# Side-chain replacements in a nanobody against Mini-ribonuclease 3

The target is Mini-ribonuclease 3: MKEYANQLSDRFCGADVKMLSPLVLAYLGDACFELYIRSRIVKDNSQLPPDKLHRLTVGFVRASSQSDIVHGIWDDLSEEERAVVKKGRNAKSGTSPKNADITQYRYATGFEALVGYLLLAGSNDRLMEILDMSYNQVGFDMDM

The starting binder is a nanobody, numbered sequentially along its chain: EVQLVESGGGLVQAGGSLRLSCVASGITIAGRSMAWYRQPPGNERDWVATIEGKFGVEADSVKGRFTVSRDNAKNTLYLQMNSLEPEDTATYYCWDNEDQIWGQGTLVTVSS

Predicted starting complex, target first:
């Protein structure tokens, strides 16, 4: 994961990551978080069929879970990281989510923007730290 | 020393319900990948259900009838079994995916 992330961020060294829109950062962060979660799920459940692996993955990556994550780890974020989350949360999309809690959707976008930012900025130790905290946040029964 | 101890098995009529418990000691089950397996008489162990974080998945043969859950405060994994059929007769085992540890099993017998 880290070596691949390093090579990916090197391809963006000619572009200022802070100049990318929060929605573009979230676009990449969505894929990064999904890959991380799928890798964790497969590690512990390698003999399950793909539809069951998918259902487990959806539980972690859905907007309500991502919103819960960012709220749960907020105090562990730096000022810079919180600013990225806020820009993603406040970014205006041309499409409103249907039948979804708009606040959860906005915070999920903020979380994904943070993940995309850390990925492209090459902050790979911090990226892995955030991803691990996020997995653990969903794994506890604080909201159940 | 890690132990998983199942309970709640017994004899039940078809259409009935049981809740199995698996109490863990020596580990904290919160956030762990845990599972239920069953071994029908004369057959191999079959996967029944898995819980990862707070999300559970069940085998297609029991989907809609069985539900896996856990209570982290009691360090206990559960299997709620509804609409039981004679084909559900088996010894049910608790499984810790991370340390690869089995419980001793609890027998469930479903009579017609």
């Amino acid at each position: 994961m880290k070596e691949y992330a390093n090579q990916l961020s090197d391809r963006f060294c000619g572009a200022d990551v802070k100049m990318l829109s929060p929605l573009v950062l979230a676009y990449l962060g969505d894929a990064c978080f999904e890959l991380y979660i799928r890798s964790r799920i497969v590690k512990d459940n390698s003999q399950l069929p793909p539809d069951k692996l998918h259902r487990l993955t959806v539980g972690f990556v859905r907007a309500s879970s991502q919103s819960d994550i960012v709220h749960g780890i907020w105090d562990d974020l730096s000022e810079e990281e919180r600013a990225v989350v806020k820009k993603g949360r406040n970014a205006k999309s041309g499409t409103s989510p249907k039948n979804a809690d708009i606040t959860q959707y906005r915070y999920a976008t903020g979380f994904e923007a943070l993940v995309g930012y850390l990925l492209l900025a090459g902050s790979n130790d911090r990226l892995m730290e955030i991803l691990d905290m996020s997995y653990n946040q969903v794994g506890f029964d604080m909201d159940m | 020393e890690v132990q998983l101890v199942e309970s709640g098995g017994g004899l039940v009529q078809a259409g009935g319900s049981l809740r199995l418990s698996c109490v863990a000691s020596g580990i904290t089950i919160a956030g762990r990948s845990m599972a239920w397996y069953r071994q029908p008489p004369g057959n191999e162990r079959d996967w029944v259900a898995t819980i990862e974080g707070k999300f559970g998945v069940e085998a297609d043969s029991v989907k809609g009838r069985f539900t896996v859950s856990r209570d982290n405060a009691k360090n206990t994994l559960y299997l709620q079994m509804n609409s039981l059929e004679p084909e559900d007769t088996a010894t049910y085992y608790c499984w810790d995916n991370e340390d690869q540890i089995w419980g001793q099993g609890t027998l469930v017998t479903v009579s017609s």

All structures and binding effects described here are computed, not measured.

## Trial 1: A59→Q

In the starting design, which is the first incumbent, A59 of CDR2 only grazes target K52. The thing to know about A59→Q is that it leaves the predicted interaction about where it was, so the alanine stays.

The glutamine makes the same marginal contact, while binder K54 loses its packing against target M144. Position 59 seems too peripheral for a longer polar side chain to find a partner.

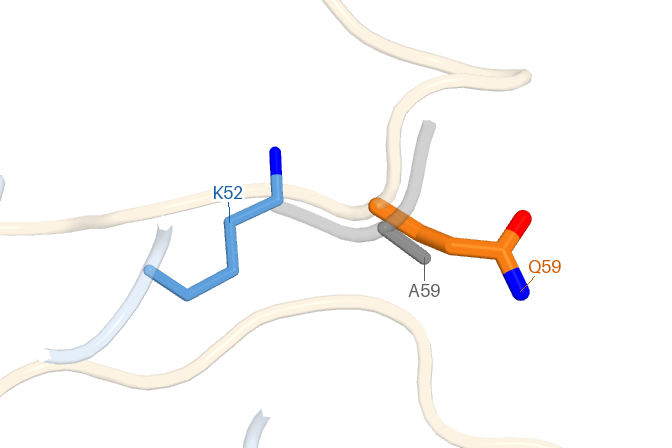
A59→Q beside target K52, with the old side chain gray, the new one orange and target residues blue, as in every close-up. In every panel, a dashed line is a polar contact in that particular model; the text goes by what most predictions agree on, which may be fewer bonds.

## Trial 2: G53→N

Binder G53, in CDR2, lies in light contact with target F60, V138 and G139. Per the model, G53→N probably lowers affinity, and the incumbent stands.

The variant cannot be placed reliably on the target, so its contacts are unknown. Glycine occupies little space and allows unusual backbone angles, and either property could matter here.

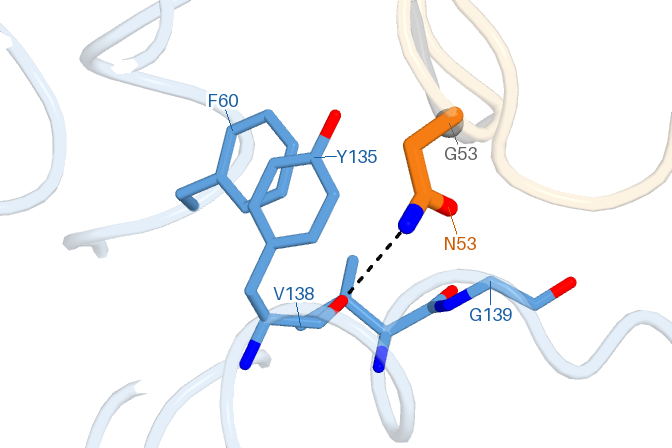
G53→N with target F60, Y135, V138 and G139.

## Trial 3: F55→Q

The ring of binder F55, also in CDR2, rests against target G59, F60 and V138. Modelling F55→Q suggests poorer binding, and the phenylalanine is retained.

No dependable bound structure emerges. A flexible, polar amide is presumably a poor substitute for a flat ring on this largely nonpolar patch.

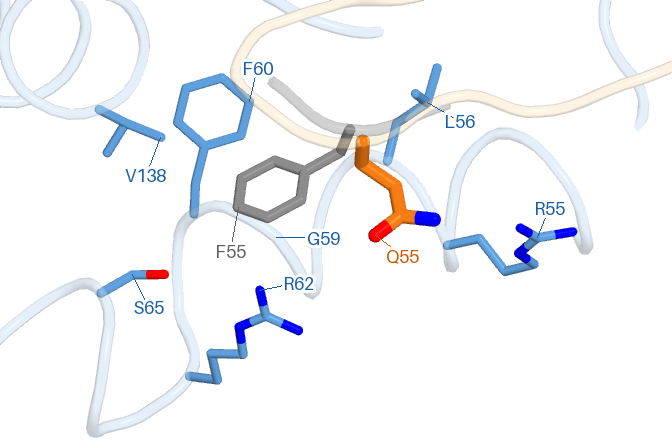
F55→Q among target residues including G59, F60, R62 and V138.

## Trial 4: K54→L

Binder K54, in the same loop, lies against target M144. The K54→L variant is predicted to lose affinity and is set aside.

Leucine might seem a natural partner for methionine, but the variant's position on the target is uncertain, and contacts cannot explain the loss. The charge or the longer reach of lysine may be what is missed.

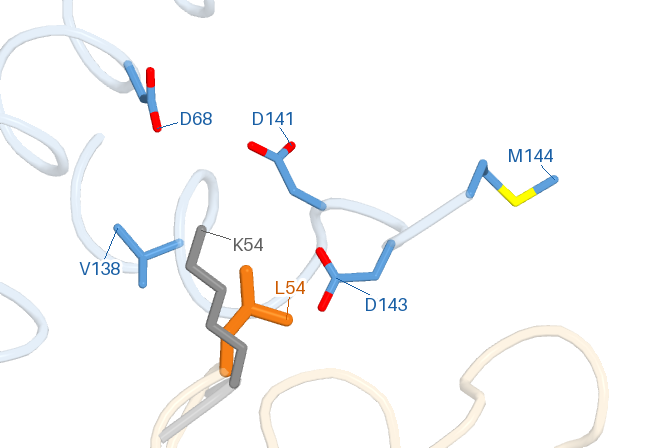
K54→L with target D68, V138, D141, D143 and M144.

## Trial 5: G31→V + E52→D

Binder G31, in CDR1, makes a hydrogen bond to target G139, backbone to backbone. Binder E52, in CDR2, packs against target I41, L56 and F60 and hydrogen-bonds to N45 and Y135, close to the like charge of D44. Predicted binding after G31→V + E52→D improves greatly, and the variant becomes the incumbent.

V31 now lies against target N136 and F140, in place of the backbone bond. D52 keeps the hydrogen bonds, remains near target D44, and packs against L56, F60 and Y135. In the framework, binder Y37 gains a hydrogen bond to target Q47, and binder R70 one to the backbone of target G139. Added nonpolar contact and a shorter acid may seat the binder better, though this trial alone cannot divide the credit.

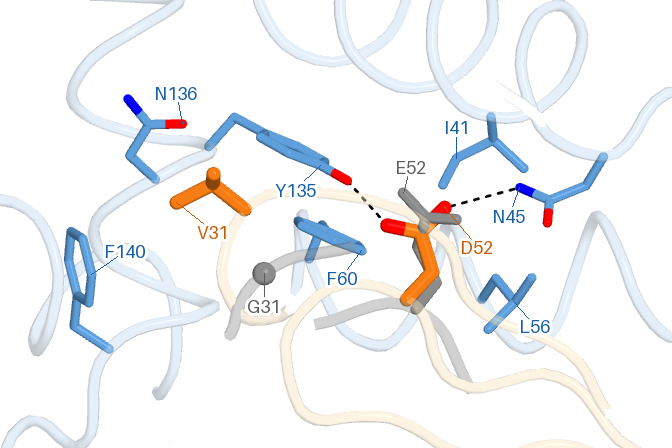
G31→V + E52→D with target residues including N45, F60, Y135, N136 and F140.

## Trial 6: F55→D

Binder F55 still covers target G59, F60 and V138 in the new incumbent. The computed effect of F55→D on binding is strongly detrimental, and the replacement is dropped.

The model settles on no clear complex. Aspartate both removes the ring and brings a charge that is costly to strip of water, a likely mismatch with these nonpolar neighbors.

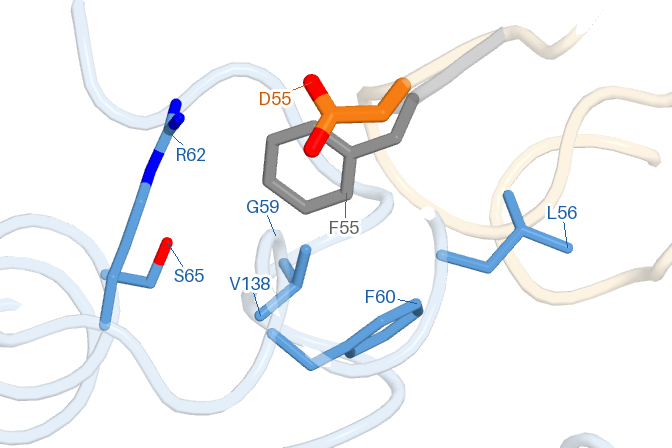
F55→D laid onto the incumbent's pose, near target G59, F60, R62 and V138.

## Trial 7: V31→G

This replacement returns binder V31, which touches target N136 and F140, to glycine while leaving binder D52 in place. The thing to know about V31→G is that it greatly weakens the predicted interaction. Valine stays.

The glycine only brushes target Y135 and G139. Binder D52 loses its packing against target F60 and Y135, and binder R70 its bond to target G139, although binder S33 gains a hydrogen bond to the backbone of target D44. The reversal isolates the valine's importance, and suggests that it steadies neighboring contacts as well as making its own.

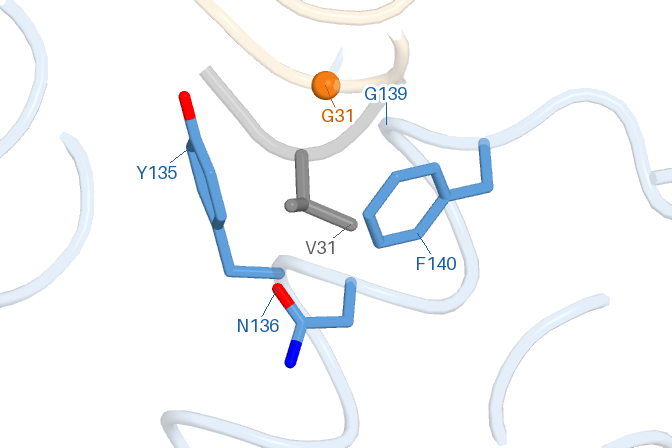
V31→G with target Y135, N136, G139 and F140.

## Trial 8: G53→E + F55→H

In CDR2, G53 lightly touches target F60, Y135, V138 and G139, while binder F55 rests on target G59, F60 and V138. Per the model, G53→E + F55→H probably lowers affinity sharply, so neither is kept.

No trustworthy placement is available. Glutamate may crowd the space beside the glycine, and histidine may be too polar for the ring's site, but their effects cannot be separated.

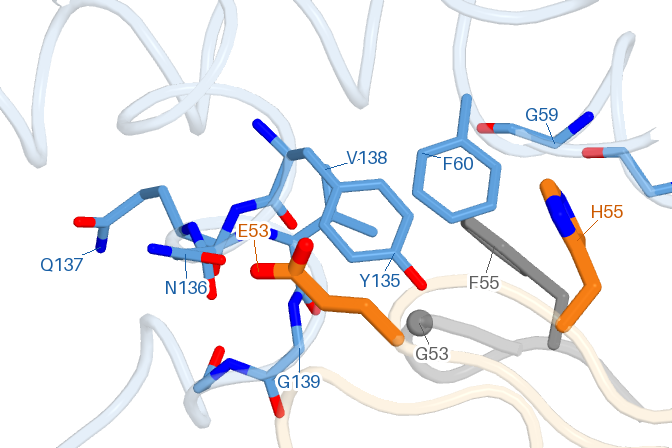
G53→E + F55→H laid onto the incumbent's pose, with target residues including G59, F60, Y135 and V138.

## Trial 9: V31→S + N97→H

Binder V31 contacts target N136 and F140. Binder N97, in CDR3, leans on target D44 and hydrogen-bonds to its backbone. Modelling V31→S + N97→H suggests much poorer binding, and the incumbent holds.

S31 scarcely reaches target Y135 and N136, and H97 touches target D44 without the hydrogen bond. The contacts of binder D52 and R70 also suffer, with packing against target Y135 and the bond to target G139 lost, respectively. The resemblance to trial 7 points toward the missing valine, although the histidine may contribute.

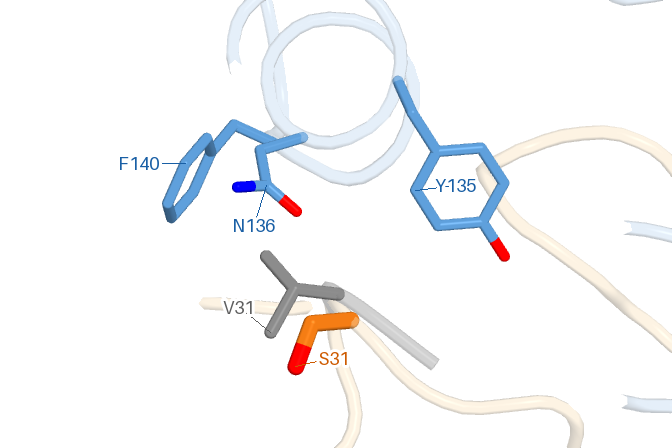
V31→S with target Y135, N136 and F140.

## Trial 10: R32→Y

Binder R32, in CDR1, makes only a glancing contact with target Y135. The R32→Y variant is expected to lose a great deal of affinity, so arginine remains.

The tyrosine's contacts cannot be assigned, and the slight original contact does not explain so large a loss. Arginine may support the loop's shape, or a rigid ring may not fit.

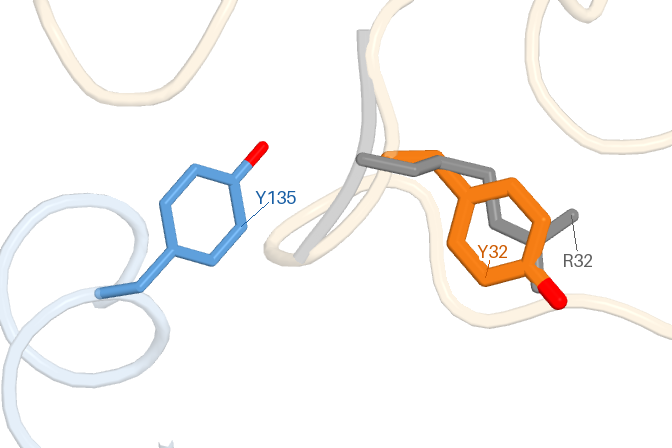
R32→Y laid onto the incumbent's pose, beside target Y135.

## Trial 11: V31→I + G53→I

Binder V31 sits against target N136 and F140, and binder G53 skims target F60, Y135, V138 and G139. Computed binding after V31→I + G53→I deteriorates markedly, and the pair is discarded.

The bound arrangement is uncertain. Isoleucine adds just one carbon at position 31 but a whole branched side chain at 53. Crowding at 53 would agree with trial 2, though neither replacement is tested alone.

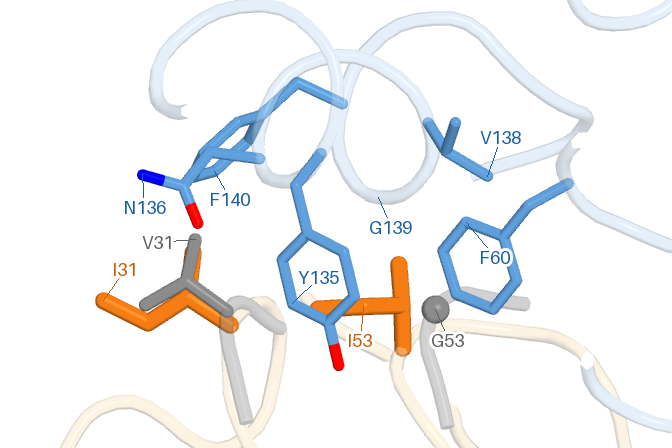
V31→I + G53→I with target residues including F60, N136, V138 and F140.

## Trial 12: A30→S + F55→Y

Binder A30, in CDR1, packs against target F140, and binder F55 against target G59, F60 and V138. The predicted effect of A30→S + F55→Y is roughly neutral, leaving the incumbent in place.

S30 only grazes target G139 and F140. Y55 lies along target R55, V58 and G59 and hydrogen-bonds to R62. Binder K54 and V57 gain packing against target G59 and R55, respectively, while binder D52 loses it against target F60. Tyrosine is probably tolerated because it preserves the six-membered ring, although a gain at one position could hide a loss at the other.

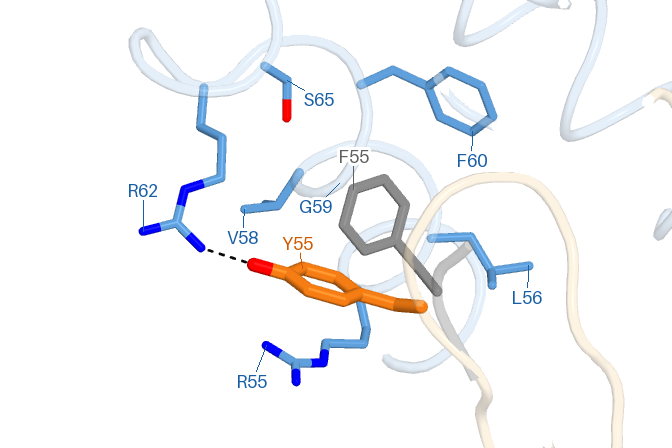
F55→Y among target residues including R55, V58, G59 and R62.

## Trial 13: F55→G

Here binder F55 gives up the whole side chain that meets target G59, F60 and V138. The thing to know about F55→G is that it severely weakens the modelled interaction. It is not carried forward.

No reliable complex is obtained. Because glycine adds neither charge nor bulk, the likely cause is lost ring packing, perhaps compounded by a looser CDR2.

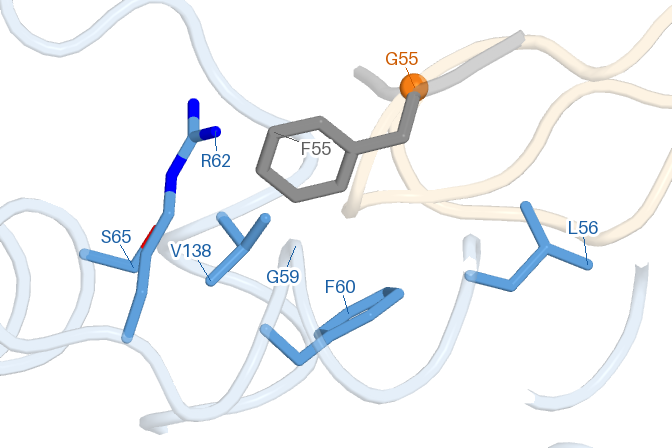
F55→G laid onto the incumbent's pose, near target L56, G59, F60 and V138.

## Trial 14: V31→T + F55→W

Both binder residues supply nonpolar contact, V31 to target N136 and F140, and F55 to target G59, F60 and V138. Per the model, V31→T + F55→W probably lowers affinity by a wide margin, and the incumbent is unchanged.

The variant's contacts are unresolved. Threonine keeps valine's shape but exchanges a methyl for a hydroxyl, while tryptophan is aromatic but considerably larger than phenylalanine. Either difference could be responsible.

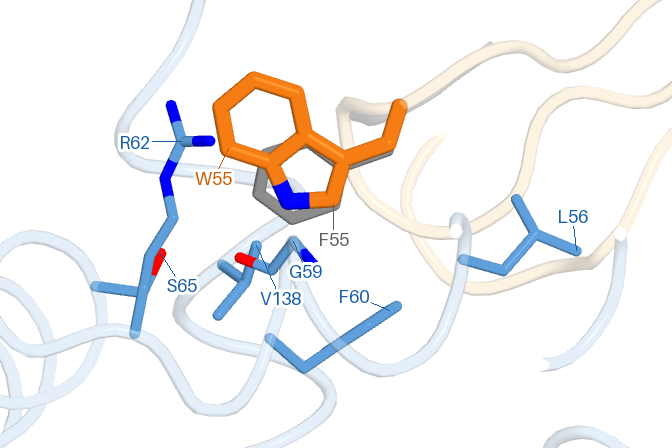
F55→W with target L56, G59, F60, R62, S65 and V138.

## Trial 15: N97→G

Binder N97 ties CDR3 to target D44 through packing and a hydrogen bond to its backbone. Modelling N97→G suggests better binding, and this variant becomes the incumbent.

G97 makes no persistent contact with the target, and the changes appear in CDR2. Binder I51 now packs against target M142, and binder K54 against target G59, near the like charge of target R62. Binder D52 and F55 stop packing against target F60, and F55 also leaves target V138.

These mixed changes do not clearly explain the gain. Releasing CDR3 may let the binder settle differently, which would mean that the asparagine's hydrogen bond costs more than it returns.

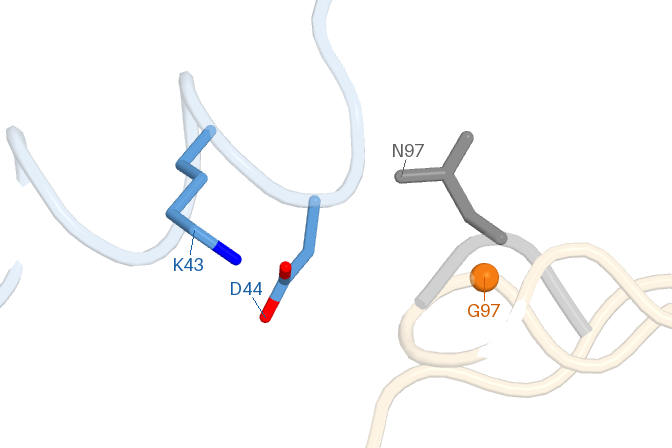
N97→G beside target K43 and D44.

## Trial 16: T50→V

Binder T50, at the start of CDR2, rests on target L48. The T50→V variant is predicted to gain affinity and takes over as the incumbent.

V50 keeps that contact, and framework W47 gains packing against target Q47, while binder K54 loses it against target G59. A methyl in place of a hydroxyl probably suits the neighboring leucine, offering nearly the same shape with no polar group to bury.

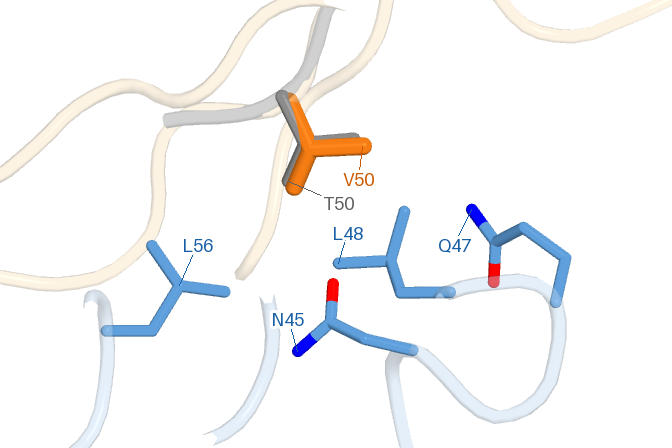
T50→V with target N45, Q47, L48 and L56.

## Trial 17: D52→Q

Binder D52 packs against target I41, L56 and Y135 and hydrogen-bonds to N45 and Y135, with the acidic D44 close by. Predicted binding after D52→Q deteriorates, so aspartate is kept.

Q52 removes the charge conflict, hydrogen-bonds to target D44, N45 and Y135, and packs against I41 and F60. Binder V31 adds a backbone hydrogen bond to target Y135, and binder S33 packs against target D44. However, binder W47 loses target Q47, and binder V50 loses target L48. The longer side chain may displace this neighboring surface, at a cost that the extra hydrogen bonds do not repay.

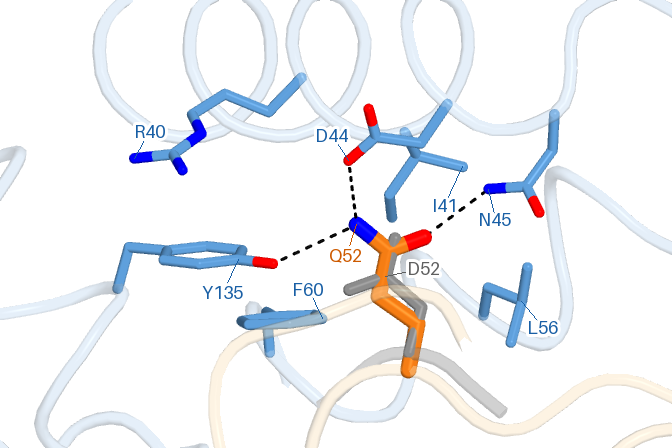
D52→Q among target residues including I41, D44, N45, F60 and Y135.

## Trial 18: G53→Y

Binder G53 now lies just within reach of target F60, V138, G139 and M142. The computed effect of G53→Y on binding is highly detrimental, and glycine remains.

The variant has no well-defined place on the target. Although the surroundings are nonpolar, they probably leave no room for a ring, or the loop needs glycine's backbone freedom. Both readings fit every replacement tried at this position.

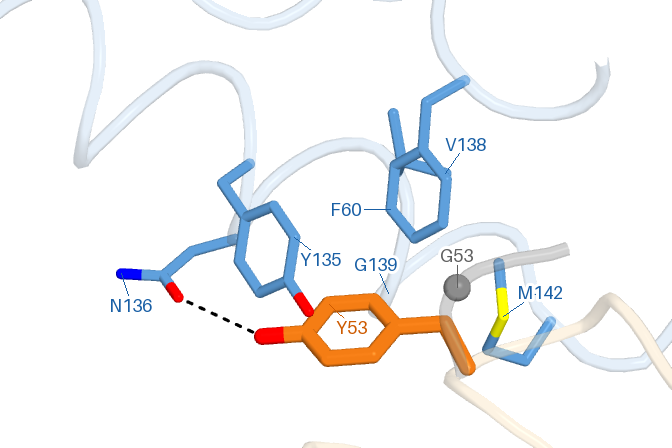
G53→Y with target F60, Y135, N136, V138, G139 and M142.

## The resulting design

The best design overall carries G31→V + T50→V + E52→D + N97→G: EVQLVESGGGLVQAGGSLRLSCVASGITIAVRSMAWYRQPPGNERDWVAVIDGKFGVEADSVKGRFTVSRDNAKNTLYLQMNSLEPEDTATYYCWDGEDQIWGQGTLVTVSS

It is predicted to bind far better than the starting design, and its interface is modelled with confidence.

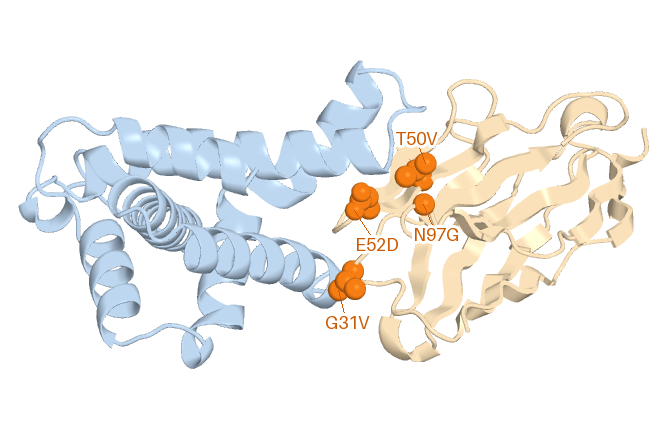
The whole final complex, with the target pale blue, the binder pale orange and the side chains that differ from the start shown as orange spheres.

## What the target wants from a binder

The predictions favor an interface carried by CDR1, CDR2 and the adjoining framework, with compact nonpolar side chains at binder positions 31 and 50. Valine suits both, meeting target N136 and F140 at the first and target L48 at the second. At binder position 52, the short aspartate is preferred to glutamine and hydrogen-bonds to target N45 and Y135, despite the nearby D44. Binder position 55 favors phenylalanine over target G59, with tyrosine apparently tolerated.

The predictions also favor keeping binder R32, G53 and K54, the last of which forms a salt bridge with target D68 in the final model. At binder position 97, glycine fares better than an asparagine that touches the target. The framework adds contacts that no trial tests directly, including Y37 to target Q47, W47 to target L48, D60 to target K52 and R70 to target G139.

On this computed evidence, the changes to avoid in the binder are adding a side chain at 53, removing the ring at 55 and stripping the nonpolar side chain from 31. An extra hydrogen bond appears to be a poor bargain when it comes at the expense of neighboring packing.